The target is the PTS mannose transporter subunit IIC from an unclassified Fusobacterium, possibly just one domain of it.

Target sequence: MGNQIWVAVLCHGNWGKELIEDIKKLFGLKNKFLVFPLLPNMSVEEYREEVEKVLKVAPQNTILISDLYGGTTSNTAIYLGIKYNLNAISGLSFSVILEIDKEEKVEKILEVLFLKQNKNVICVNLIEEFKKI

Starting binder, an 87-residue minibinder: MSEEEEDRLVRRIVDKVLEVNEEVFEELKAKYEKLPPEKRELFRRILERSLRGQFDAQSADTNLSPELKERIVDELIREVLRRYFGS

Co-folded model of the target and the binder:
């Protein structure tokens, strides 16, 4: 009962929630994925409060993942990760969820994702390509 | 932006994503090929959702029109499915 890792997913819109639901249908997921959609009508403070309600009771083996670095979701994950002493990463994808769910220890998840960091980002550096316009 | 410039941008972005993510797509293809045929459509839908979500997130701060953004992501999804997930 207490060995399950909690994975808090912070994602703009509903695509992260729908992704997790479909992955569960196809492969199952052994860890506890908790999805927090950032919806257009939410302030930054409202979003942080919604996530914090869950993190207050989350076990110390909880990991935070945001959809991408540099936005409200990643800033929220970093802020709450520091506040609650939890690990936070950025870069949500089908591949990353599968890698996370292979593991039963947060340390191993971080090790695998550190080694695969650039390989698990499907859309890398699109901003640099947009700047070339 | 001219139609020719848009065509070049679409091709450049799609080709770059395919180039950078080759290993990831090969790993996903290996999982796909182990699935029974009746589950492969759900796999493809999951991949489409992942690609669209990642693209939408990364392109949010650009000046590209919604129509051009949709064209790019649709072309990207089509090429990924054709190259790696076509059966």

The site includes target helix residues W15, E18, L19, D22, I23, K25, L26, F27 and F94, with loop residues such as L68, S93 and N120. The binder meets it mainly with its first two helices. Every structure and outcome here is computed, not measured.

## Mutant 1

Binder V24 touches target K119, binder K39 target L26, and binder F43 target L26, F27 and F94. What does V24T/K39R/F43G do?

Prediction: Very harmful, with no reliable pose. Glycine removes a ring from a hydrophobic patch and favors helices poorly, a plausible cause, though three replacements share the result.

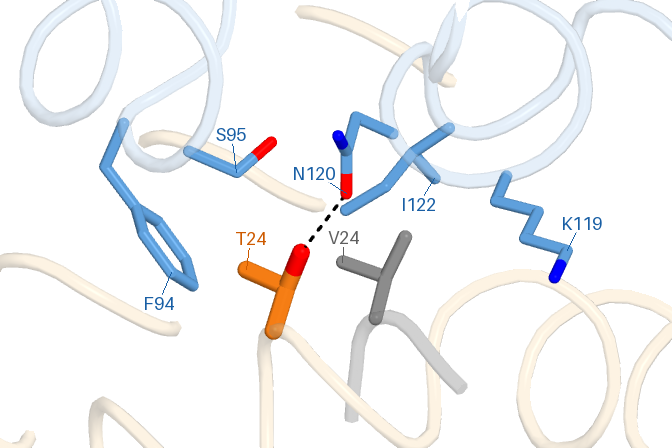
V24T near target F94, K119 and N120, with the old side chain gray, the new orange and target residues blue. These views use one predicted model apiece and draw its polar contacts as dashes; a bond that most other predictions lack is treated as absent in the text.

## Mutant 2

Binder K16, L47 and S59 lie against target E129, F94 and F130, respectively. How does K16F/L47M/S59R fare?

Prediction: Helpful, and it becomes the best design so far. M47 only grazes target F94, while F16 and R59 have no lasting partners. Other contacts disappear too, including binder R12's salt bridge to target E129, so contacts do not explain the gain.

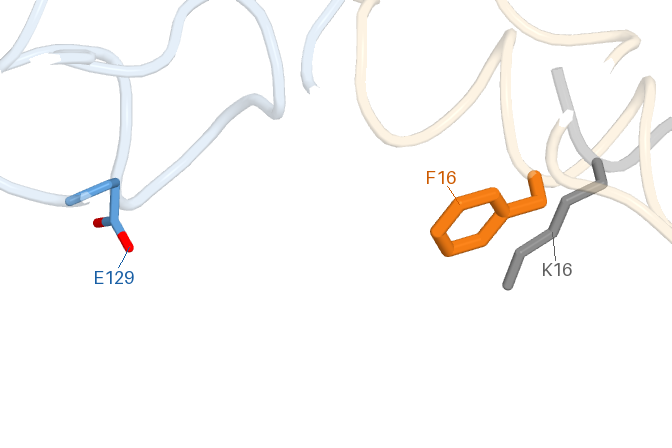
K16F beside target E129.

## Mutant 3

Binder E27 sits near like-charged target E99 and pairs with target K116. Binder F43 covers target L26, F27 and F94. What follows from E27Q/F43V?

Prediction: The pair is severely harmful, leaving no trustworthy pose. Valine may be too short to replace the ring, though glutamine also gives up a salt bridge.

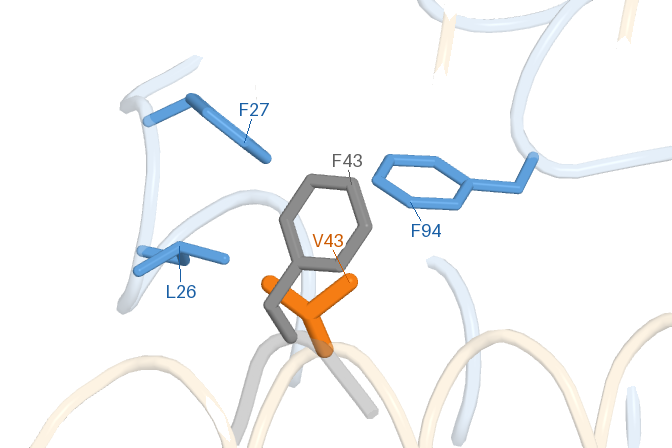
F43V with target L26, F27 and F94.

## Mutant 4

Binder S50 rests on target F94 and hydrogen-bonds to its backbone, while binder G53 brushes target W15. What about S50I/G53W?

Prediction: Very harmful; the binder finds no dependable placement. Isoleucine's side chain cannot hydrogen-bond, and tryptophan may crowd the space glycine left. Either could be responsible.

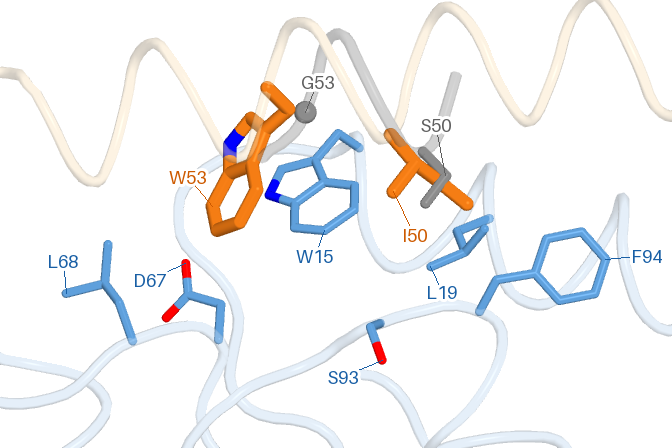
S50I/G53W among target W15, L19, S93 and F94.

## Mutant 5

Binder V20 and E23 skim target N120, E23 also skimming target K119. Binder L42 meets target D22 and L26. Does V20T/E23D/L42F matter?

Prediction: Harmless, and not kept. F42 adds target K25, while T20 and D23 stay marginal. These positions probably have room for variation.

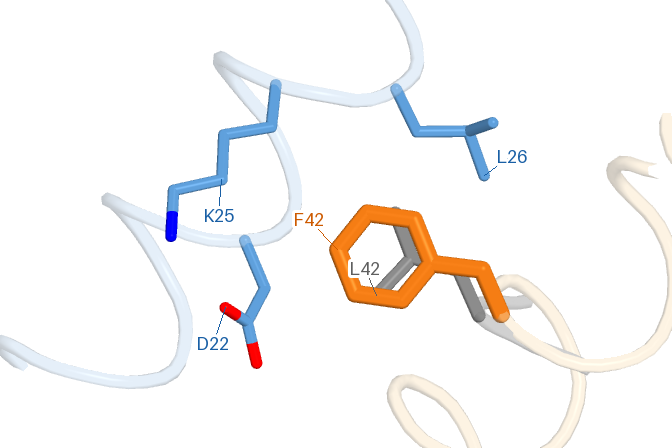
L42F beside target D22, K25 and L26.

## Mutant 6

Binder R49 lies against target E18 and L19 and forms salt bridges with target E18 and D22. Binder E23 has only faint contacts. What comes of E23R/R49I?

Prediction: The mutant is helpful and becomes the best design so far. I49 packs against target W15, E18 and L19, while R23 has no steady partner. Hydrophobic packing may outweigh exposed salt bridges, although neither replacement is tested alone.

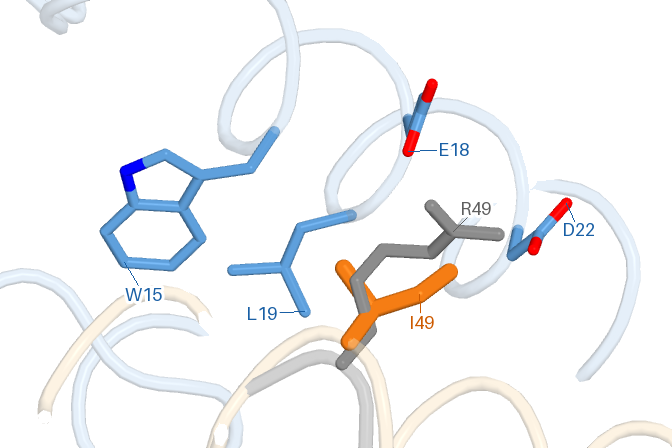
R49I with target W15, E18, L19 and D22.

## Mutant 7

Binder F43 spans target L26, F27 and F94, and binder M47 grazes that F94. How does F43V/M47V do?

Prediction: Strongly harmful. V43 hardly reaches target L26 and F27 and loses F94, while V47 remains marginal. A poorly filled patch is the likely cause.

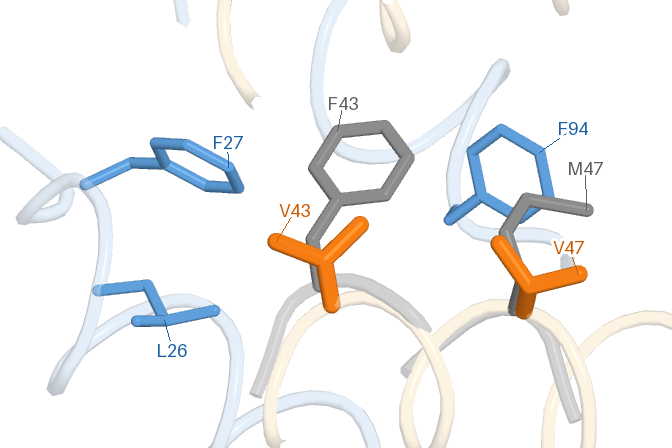
F43V/M47V facing target L26, F27 and F94.

## Mutant 8

Binder E27 neighbors target E99, binder F43 sits on its hydrophobic patch, and binder I77, in the third helix, has no steady target contact. What does E27Q/F43V/I77V bring?

Prediction: A large harmful effect. V43 retains only target L26, and Q27 and V77 hold nothing on the target. The missing ring again seems the likeliest reason.

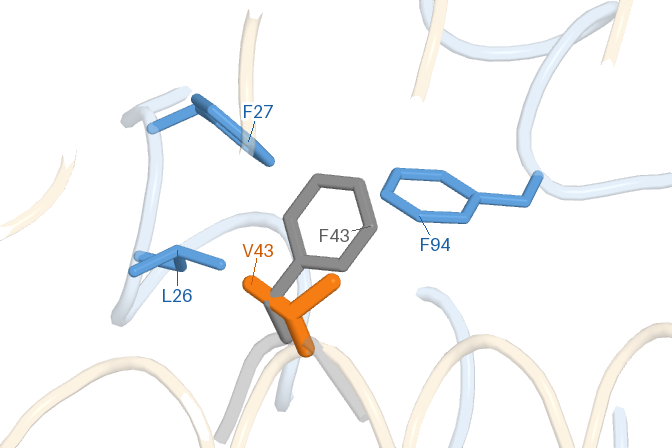
F43V against target L26, F27 and F94.

## Mutant 9

Binder I46 nestles among target D22, I23, L26 and F94, and binder E27 is near target E99. What happens with E27F/I46M?

Prediction: Very harmful. Binder F27 reaches target S95 and N120, and M46 adds target L19. However, binder I49 loses L19 and binder S50 stops packing against target F94. The longer methionine may displace its neighbors, though E27F could contribute.

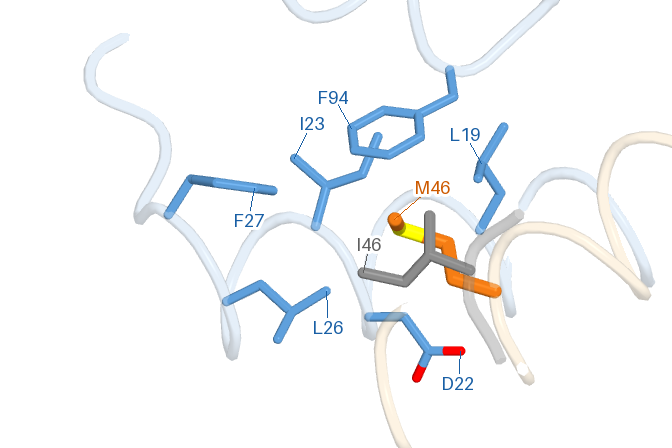
I46M among target L19, D22, I23, L26 and F94.

## Mutant 10

Binder A57 touches target D67 and L68, and binder E27 faces target E99. What is the effect of E27Q/A57V?

Prediction: The change is harmless but not adopted. Q27 hydrogen-bonds to target N120, while V57 loses contact. Since E27Q is tolerated here, F43V looks more responsible for mutants 3 and 8.

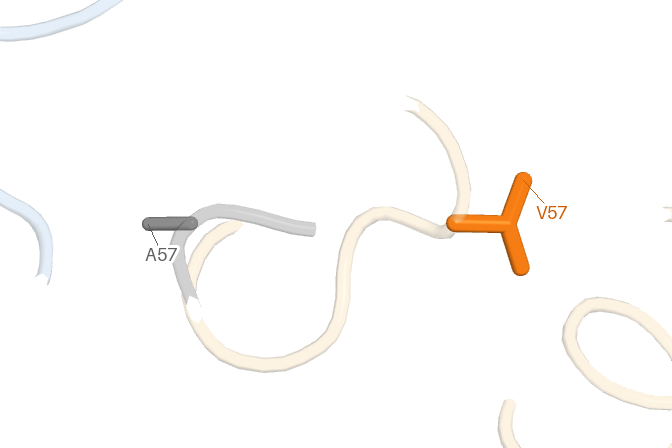
A57V, with the old binder overlaid on the new pose and no target residue near enough to draw.

## Mutant 11

Binder L28 touches target F94, binder I49 target W15, E18 and L19, and binder Q54 target S93. What does L28E/I49L/Q54M do?

Prediction: Severely harmful, and the pose moves. E28 puts a charge against target F94, L49 keeps only target E18, and M54 makes glancing contacts. Poorer hydrophobic packing is a likely, though shared, cause.

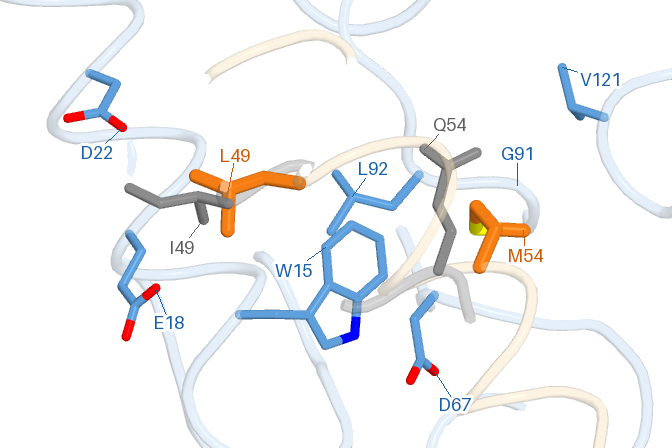
I49L/Q54M near target W15, E18, D22 and L92.

## Mutant 12

Binder V24 touches target N120, binder L42 target D22, K25 and L26, and binder S50 bonds to target F94's backbone. How about V24A/L42E/S50D?

Prediction: Harmless, and not kept. A24 retains its contact, E42 holds only target L26, and D50 preserves the hydrogen bond while adding target S93. A small polar side chain seems to suit position 50.

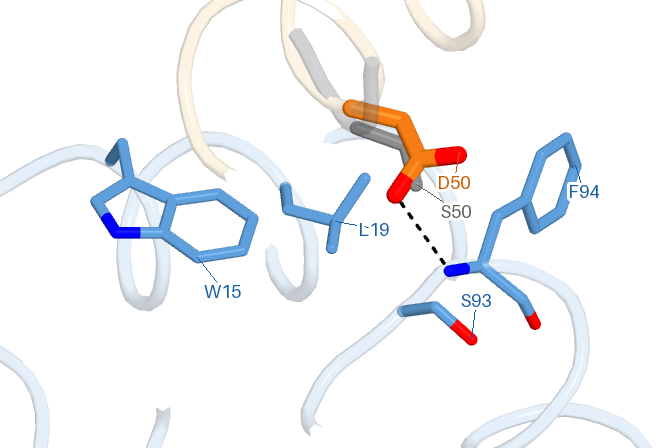
S50D beside target S93 and F94.

## Mutant 13

Binder L35, in a loop, shares target L26 and F27 with binder F43, which also reaches target F94. What results from L35D/F43L?

Prediction: This pair is very harmful. D35 loses contact and L43 misses target F94. Both probably leave the hydrophobic patch less covered.

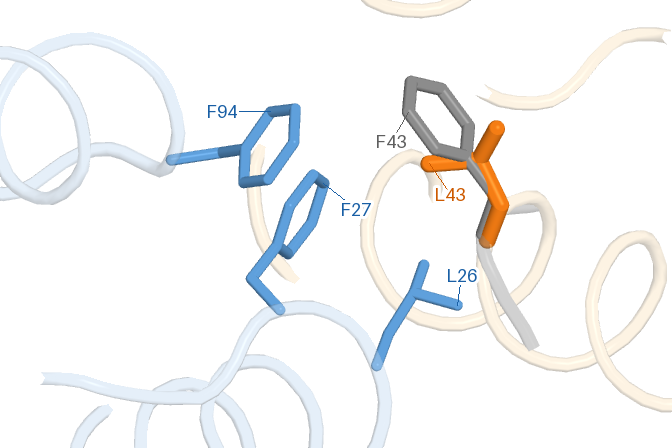
F43L with target L26, F27 and F94.

## Mutant 14

Binder E27 is near target E99, binder M47 brushes target F94, and binder A57 meets target D67 and L68. Does E27Y/M47N/A57G change things?

Prediction: Harmless, with no replacement retained. Y27 hydrogen-bonds to target E99 and touches S95 and N120, N47 meets target F94, and G57 grazes target L68. Position 27 appears to accept a ring, making I46M the stronger suspect in mutant 9.

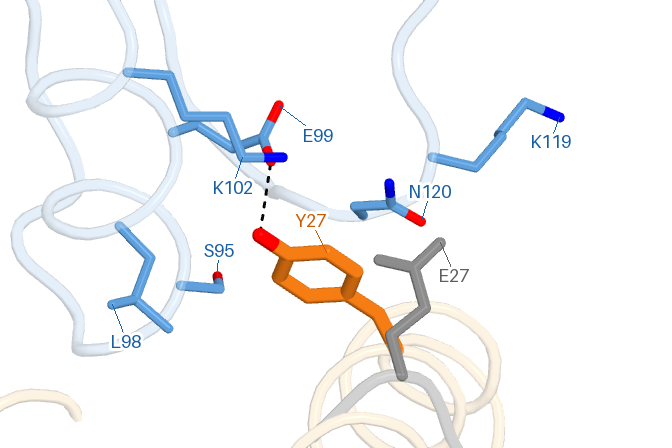
E27Y near target S95, E99 and N120.

## Mutant 15

Binder V20 hydrogen-bonds through its backbone to target N120, while binder E48 has no lasting target contact. What about V20S/E48T?

Prediction: The swap is harmless and is not kept. Neither new residue holds the target, but binder E27 gains a hydrogen bond to N120, perhaps compensating.

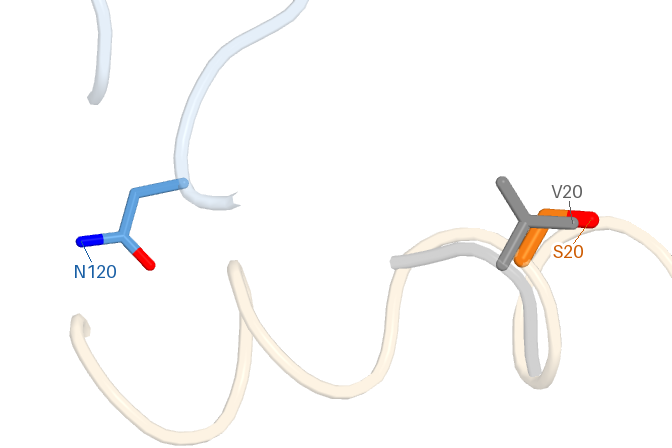
V20S beside target N120.

## Mutant 16

Binder I46 sits among target D22, I23, L26 and F94, binder V20 bonds to target N120, and binder R59 has no steady partner. How does V20A/I46K/R59E fare?

Prediction: Very harmful, with no credible pose. Position 20 has tolerated other residues, so burying lysine's charge among hydrophobic neighbors is the leading suspect. The charge reversal at 59 could also matter.

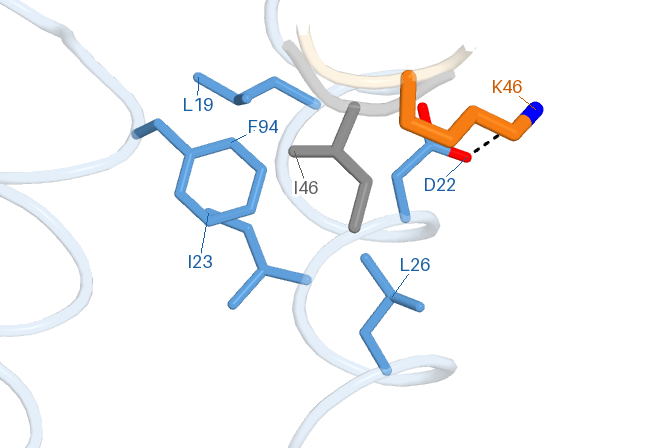
I46K among target L19, D22, I23, L26 and F94.

## Mutant 17

Binder V24 touches target N120, binder L42 target D22, K25 and L26, and binder A57 target D67 and L68. What does V24A/L42E/A57F do?

Prediction: Harmful, though less so than the earlier setbacks. A24 grazes target S95, E42 keeps only target L26, and F57 loses contact. Mutant 12 tolerated V24A/L42E alongside S50D, suggesting that phenylalanine is too bulky at 57.

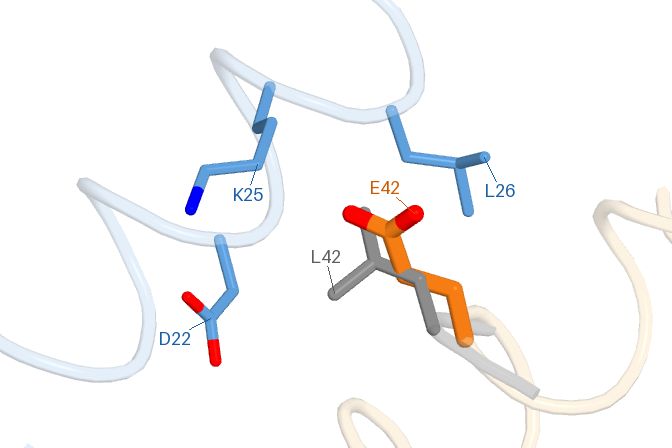
L42E beside target D22, K25 and L26.

## What the target wants

The best design overall is mutant 6, carrying K16F/E23R/L47M/R49I/S59R. It has a confidently modelled interface and is predicted to improve on the start.

Final sequence: MSEEEEDRLVRRIVDFVLEVNERVFEELKAKYEKLPPEKRELFRRIMEISLRGQFDAQRADTNLSPELKERIVDELIREVLRRYFGS

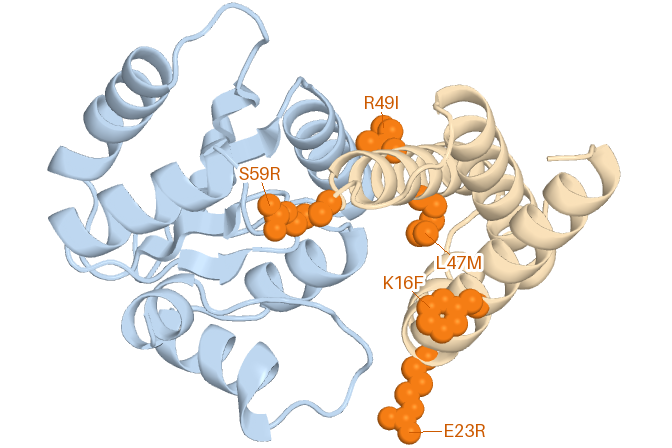
The final complex, target pale blue and binder pale orange, with changed side chains as orange spheres.

The predictions favor hydrophobic cover over target I23, L26, F27 and F94, centered on binder F43 and I46 and flanked by L28 and L35. They favor isoleucine at binder 49, against target W15 and L19, and a small polar residue at 50 that hydrogen-bonds to target F94's backbone. Binder positions 20, 27, 42 and 47 accept varied side chains, though extra contacts there bring no clear gain.

The predictions argue against shrinking binder F43, lengthening or charging I46, putting charges at 28 or 35, and adding large rings at 53 or 57. Because replacements always come in groups, these preferences are inferences, best supported at position 43.